Mutating a minibinder against a spore coat protein U/FanG domain

The target is a spore coat protein U/FanG domain-containing protein from Alcaligenaceae.

Target sequence: MNSLSRYASQALLGGLVLLGSAGGASAVTTSSQFNVLINVQPSCTFTTAPTDLNFGSVASSGQATGSTEFDLQCTTGTAPVISLTSGNSWTMKGVDTTPYNNTSATIAYTLYSDSSYSTQWDDTHTKTAVNDGSAQHFTVYGKVPATGTVVGNFKDTVTVTLTY

Starting binder, 69 residues: MTAYFEIDGKNDASQIAQIAADFFRLFDLDGDDDSKVTLYIFDREDGKRYEFTRERKDGTITDSQKRLN

The predicted pose of the binder on its target:
Amino acid sequence: MNSLSRYASQALLGGLVLLGSAGGASAVTTSSQFNVLINVQPSCTFTTAPTDLNFGSVASSGQATGSTEFDLQCTTGTAPVISLTSGNSWTMKGVDTTPYNNTSATIAYTLYSDSSYSTQWDDTHTKTAVNDGSAQHFTVYGKVPATGTVVGNFKDTVTVTLTY
Amino acid sequence: MTAYFEIDGKNDASQIAQIAADFFRLFDLDGDDDSKVTLYIFDREDGKRYEFTRERKDGTITDSQKRLN
Repeated sequence: MNSLSRYASQALLGGLVLLGSAGGASAVTTSSQFNVLINVQPSCTFTTAPTDLNFGSVASSGQATGSTEFDLQCTTGTAPVISLTSGNSWTMKGVDTTPYNNTSATIAYTLYSDSSYSTQWDDTHTKTAVNDGSAQHFTVYGKVPATGTVVGNFKDTVTVTLTY
Repeated sequence: MTAYFEIDGKNDASQIAQIAADFFRLFDLDGDDDSKVTLYIFDREDGKRYEFTRERKDGTITDSQKRLN
């Protein structure tokens, strides 16, 4: 049976009753559905990664301060705990660089979350990000209370860890 | 798993961190199983070396990074 609605638009060939009318075309609507799915997991990204904290060139038996910054952005609802871990028990070790021979010497330092050097930041004294989905700015303040008497270059490696 | 990247070109520390973040997204699709992935990046342009780690353990995610040299 051809579609009555089509023959009604041709209107004319007449014949058998249109039947009823064409308006008698019965259409049953059939529908189906499929899902469109996405999974968005919690994540954190350094939008500005930390750079080296360089105390600079300082006098023997002096004090030094320095800082570095980073920005962190997390998915909304994600508030990481931020810890800092020293590679050498919070000491910078002498680096073998000509003409210096200082590899057995160390210089102690501490990292802080505040510019007054009062709130230590390490692997047990941590910060928690405020999670509103925007970029958050952090400053790491460092202090060397005494450089000692051994000249040369000194380094420690710090790991930044986010737990969420 | 451990992976090693060597890169060229003008990359600052933030671009290096983004490369690591993009790499780790490949493992977010493994579901909730425990895993640990470490990525080392050597930037040939300035000689800097980086270590990035993502660990999922008991549902907790721990991301770490450090400069090696």

Every structure and every effect on binding described here is a computed prediction rather than a measurement.

Against the target, the A13L/S14Q/Q65E mutant is predicted to perform worse than the starting design, our initial template. In the template, the binder's A13 and S14 sit in helix 1, where A13 grazes target A49 and P50 and S14 hydrogen-bonds to the A49 backbone. Binder Q65, in strand 4, lies against target F46 and pairs its backbone with V160. The mutant cannot be placed reliably on the target. Larger side chains may crowd the helix contact, or a charge may be unwelcome beside F46, but the effects cannot be separated.

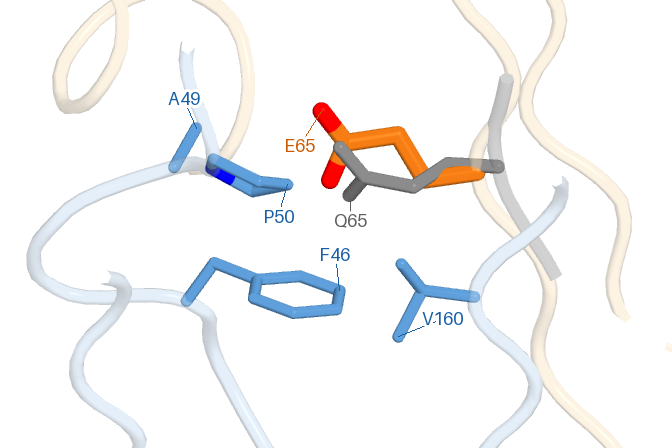
Q65E beside target F46, A49, P50 and V160, with the old side chain in gray, the new one in orange and target residues in blue. The close-ups each come from a single predicted structure, whose polar contacts are dashed; a bond that most other predictions lack is treated as absent in the text.

If the template is mutated by I61V, it is expected to bind just as strongly. This strand 4 residue forms a backbone hydrogen bond with the target's terminal Y164 and rests against it. Valine does both, so the extra carbon of isoleucine seems dispensable. The template stays as it is.

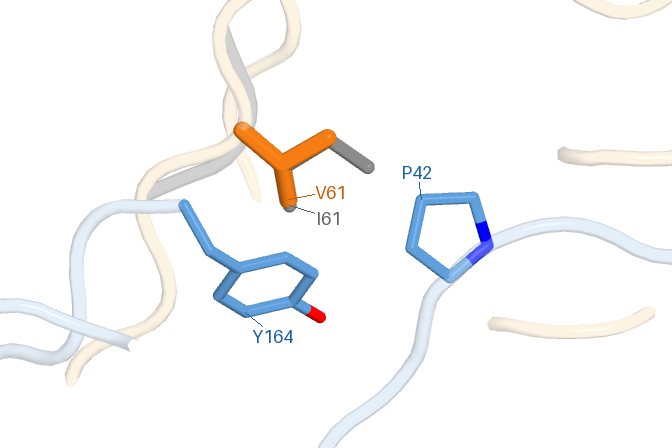
I61V with target P42 and Y164.

K66V is predicted to be neutral for binding. The binder's lysine, further along strand 4, lies across target T157 and T159, whereas the shorter valine reaches only T159. Neither the charge nor the contact with T157 appears to count for much, and the mutation is not kept.

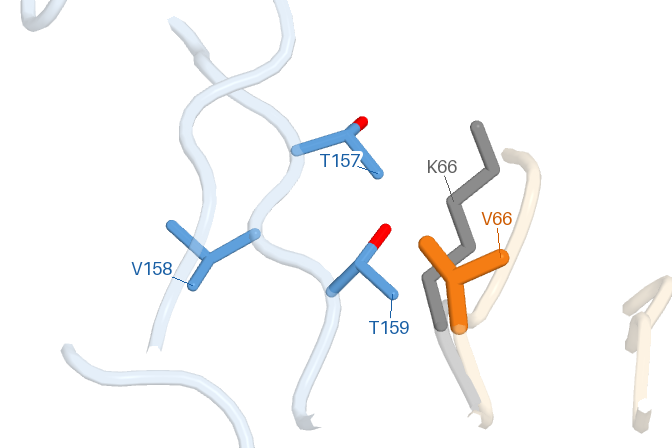
K66V with target T157, V158 and T159.

Under A21N, the modelled interface becomes neither stronger nor weaker. The helix 1 alanine only brushes target T45, while asparagine settles against it and hydrogen-bonds to the backbone of F46. Elsewhere, binder A13 closes on target A49, and binder R54 bonds to the backbone of target C44. However, binder S14 loses its bond to A49 and binder Q65 leaves F46. The gains and losses plausibly cancel, and the template is unchanged.

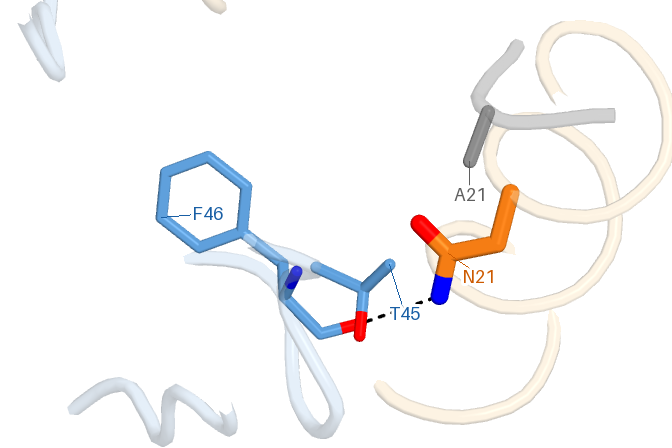
A21N with target T45 and F46.

The T60D form is predicted to perform worse than the template. Binder T60, in strand 4, has only a glancing contact with target T163, yet with aspartate there the complex has no dependable geometry. So slight a contact does not explain the result. One possibility is that aspartate, a poorer strand former than threonine, unsettles the segment that pairs with the target.

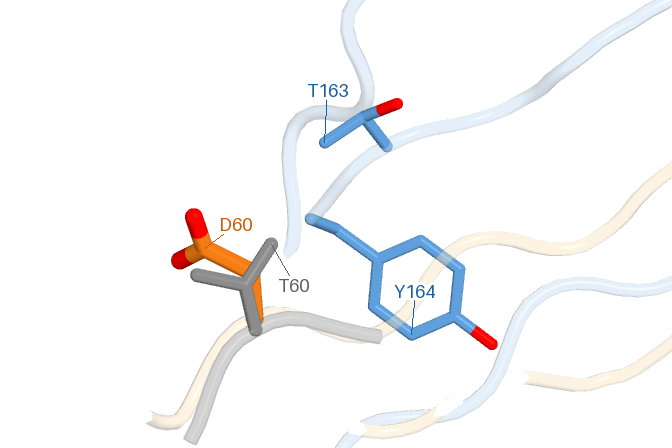
T60D with target T163 and Y164.

With A13L/I61V/R67D, the binder is expected to hold the target less strongly. In the template, binder A13 skims target A49 and P50, I61 pairs with target Y164, and R67 in strand 4 makes a salt bridge to target D52. No trustworthy arrangement emerges for the mutant. I61V was harmless alone, so suspicion falls on the other mutations. R67D would bring like charges together, and A13L also appeared in the earlier triple mutant, but neither has been isolated.

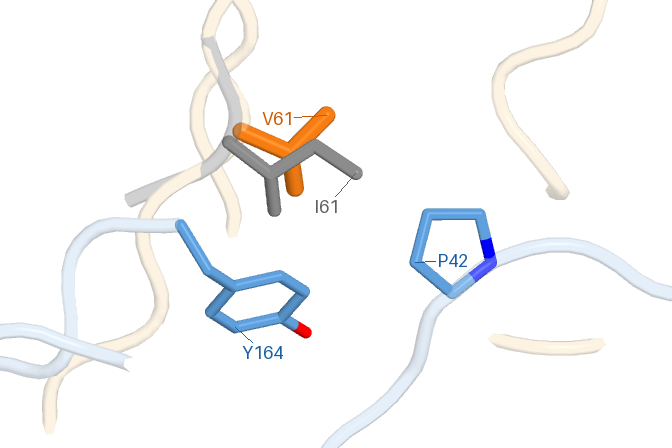
I61V with target P42 and Y164, the mutant superimposed on the template's pose.

Q65V is predicted to be strongly favorable for binding. Like glutamine, valine keeps the backbone bond to target V160 and touches F46, but it also reaches P50. Valine is well suited to a strand, and it probably fits between these nonpolar rings better than an amide that needs hydrogen-bond partners. Helix 1 adjusts as well: binder A13 now rests on target A49 and bonds to it backbone to backbone, while binder S14 exchanges its bond to A49 for one to T48. Binder R54 gives up its bond to target Y164, evidently an affordable loss. This mutant becomes the template.

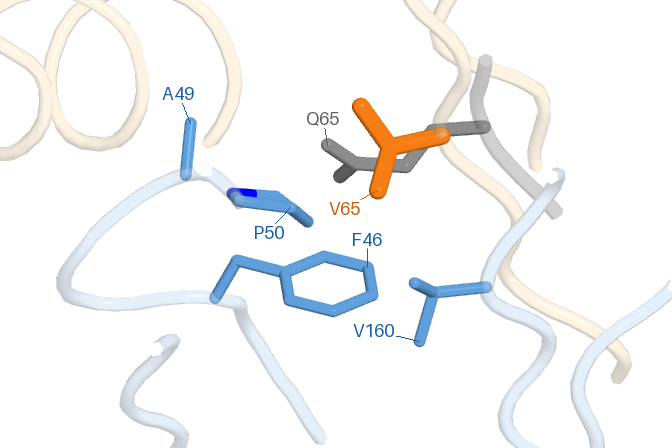
Q65V with target F46, A49, P50 and V160.

Under R54K/I61V/D63H, the predicted interface becomes stronger again. In binder strand 3, R54 was bonding to the backbone of target C44, and the lysine bonds to S43 instead. V61 keeps the isoleucine's contacts with target Y164. In strand 4, D63 lay against target L162 and Y164 and hydrogen-bonded to the tyrosine. Histidine gives up those contacts and meets F46, while preserving the backbone pairing with L162. Binder F52 also comes onto target F46, and binder T62 onto target T161.

My reading is that F46 is now better covered, and that removing a carboxylate from these nonpolar surroundings helps. The mutations arrived together, though, so none can take the credit, and we know only that I61V alone was neutral in the starting design. All three join Q65V in the new template.

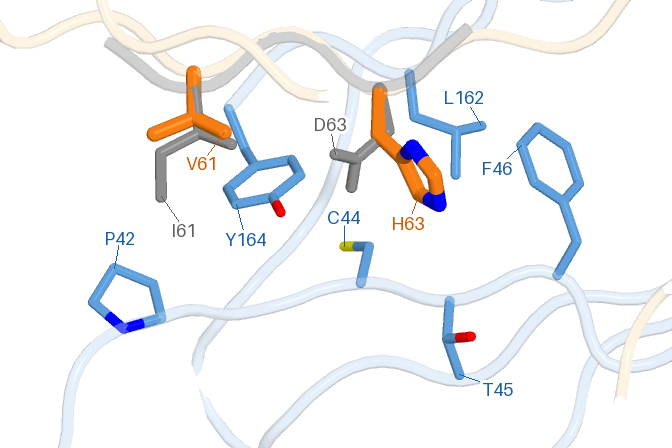
D63H and I61V with target P42, C44, T45, F46, L162 and Y164.

Against the target, the N11G form is predicted to perform on a par with the template. This binder loop position has no lasting contact with the target as either asparagine or glycine. The added flexibility seems to matter little, and N11 stays.

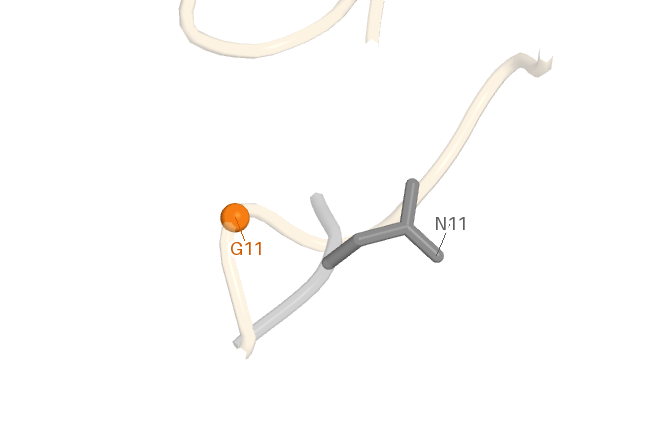
N11G, with no target residue near enough to draw.

If the binder carries L29P, it is expected to bind just as strongly. This is another loop position where neither the old nor the new residue engages the target consistently. Proline restricts the backbone, which the loop apparently tolerates without benefit, so we keep the leucine.

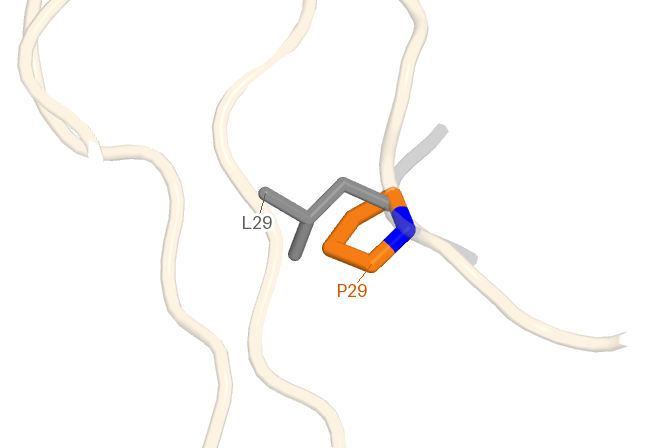
L29P, with no target residue near enough to draw.

A13P is computed to be neutral for binding. Proline retains the alanine's contact and backbone hydrogen bond with target A49, and additionally touches T51. Since proline has no amide hydrogen, the binder presumably supplies the carbonyl of that bond. Proline is also often accepted near the start of a helix. The added contact brings no clear gain, and the template keeps A13.

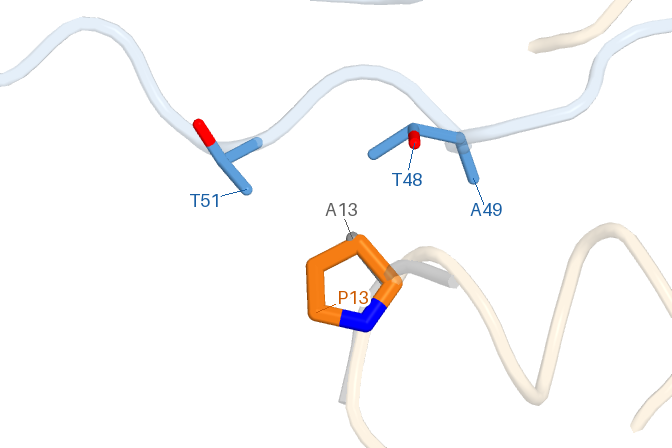
A13P with target T48, A49 and T51.

Under R67L, the modelled interface becomes much weaker. The binder's arginine forms the salt bridge with target D52, which leucine cannot replace. The binder docks differently, with L67 against target F46 and A49. Those new contacts belong to a different pose and should not be read as additions to the old interface. This single mutation suggests that the charge pair helps fix the binder's position along the target. R67 stays.

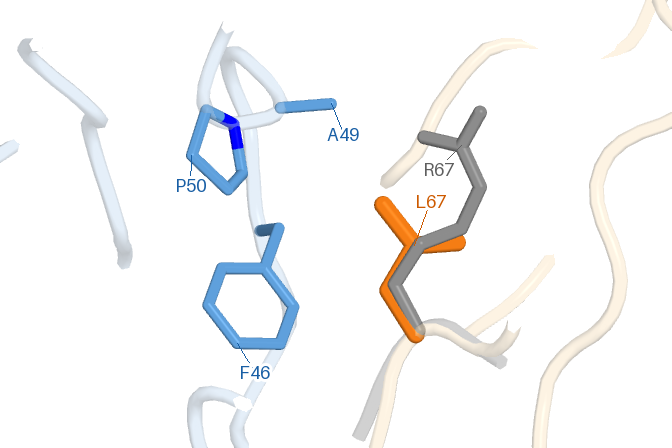
R67L with target F46, A49 and P50, the template binder superimposed on the mutant's pose.

The F52Q/S64G/R67K form is predicted to perform far worse than the template. In binder strand 3, F52 was resting on target F46, and glutamine finds no stable partner. Binder S64 lay against target T161, whereas glycine only skims T159, V160 and T161. K67 still forms the salt bridge to target D52 and also lies against it. Elsewhere, binder T62 loses target T161, binder K54 switches from target S43 to Y164, and binder A13 gains target T48.

Keeping the salt bridge is therefore not sufficient. Uncovering F46 and putting a flexible glycine into the pairing strand are both likely costs, but their shares are unknown and the lysine cannot be cleared. The template is unchanged.

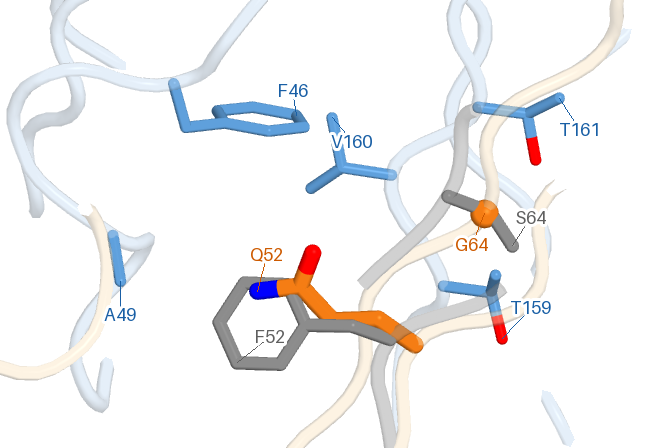
S64G and F52Q with target F46, A49, T159, V160 and T161.

If the binder is mutated by A17L, it is expected to bind much less strongly. A17, in helix 1, nestles against target F46, T47, T48 and A49, and with leucine there no convincing complex is found. The likely reason is size: a methyl group lets the helix lie close to this stretch, while leucine would push it away. The alanine is retained.

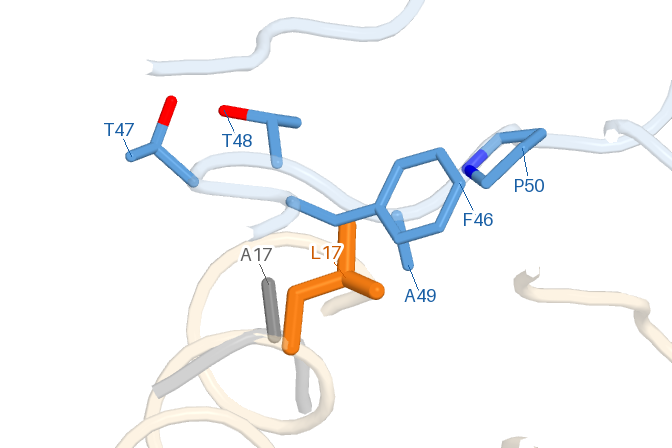
A17L with target F46, T47, T48, A49 and P50, the mutant superimposed on the template's pose.

D32E is predicted to be neutral for binding. The aspartate, in a binder loop, only just reaches target Q41, and glutamate makes no persistent contact. The charge is conserved and the lost contact was marginal, which fits the result. We keep D32.

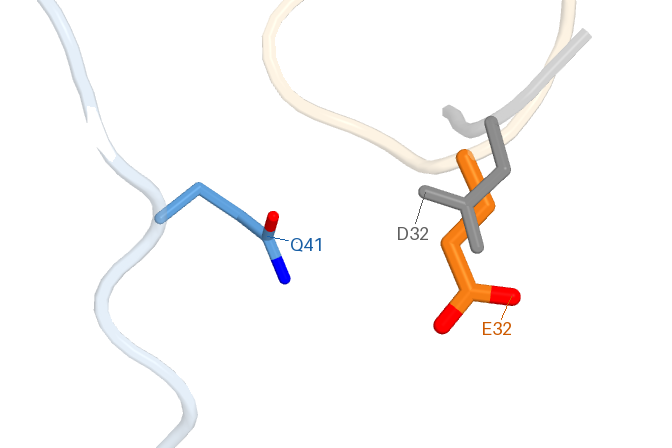
D32E with target Q41.

Under H63L, the predicted interface becomes neither stronger nor weaker. Leucine preserves the backbone bond to target L162 and the contact with F46, and also touches T45, while binder K54 loses its bond to target S43. It seems that covering F46 does not require histidine's ring or its polar atoms, since an aliphatic side chain serves about as well. H63 remains in the template.

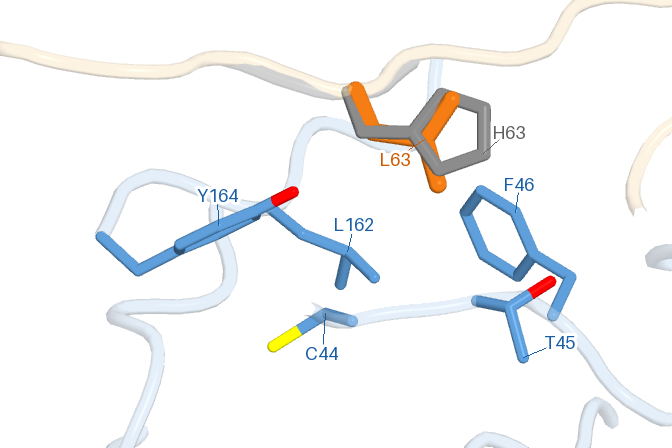
H63L with target C44, T45, F46, L162 and Y164.

The best design overall is thus R54K/I61V/D63H/Q65V. It is predicted to bind far better than the starting design, with a confidently modelled interface.

Final sequence: MTAYFEIDGKNDASQIAQIAADFFRLFDLDGDDDSKVTLYIFDREDGKRYEFTKERKDGTVTHSVKRLN

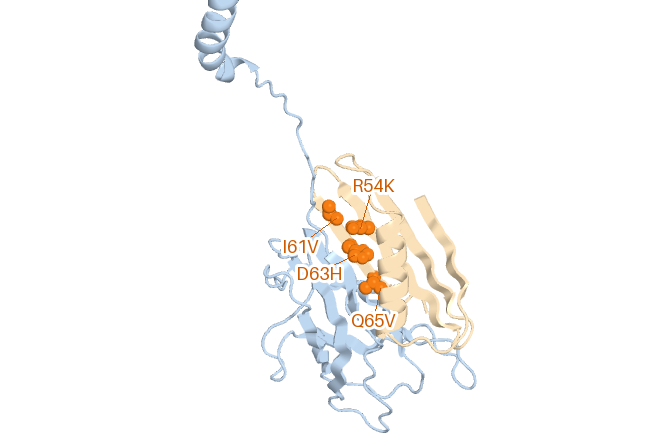
The final complex, with the target in pale blue, the binder in pale orange and the side chains that differ from the start as orange spheres.

The predictions favor a binder that pairs with the target's C-terminal strand, with binder positions 61, 63 and 65 making backbone bonds to target Y164, L162 and V160. On that framework, they favor covering target F46 and P50. Valine at binder position 65 is the clearest single gain. Histidine and leucine serve about equally at 63, as do isoleucine and valine at 61, and binder F52 completes the cover over F46. Helix 1 should lie close to target residues 46 to 49, with a small alanine at 17 and alanine or proline at 13. Arginine is favored at binder position 67, opposite target D52. The peripheral hydrogen bonds appear more exchangeable, and the loop mutations at binder positions 11, 29 and 32 make little difference.

The predictions argue against bulk at binder position 17, a hydrophobic replacement for R67, and aspartate at 60. Leucine at 13, glutamine at 14 or 52, glycine at 64, glutamate at 65, and aspartate or lysine at 67 appeared only in combinations that fared worse, so they deserve caution without being individually ruled out.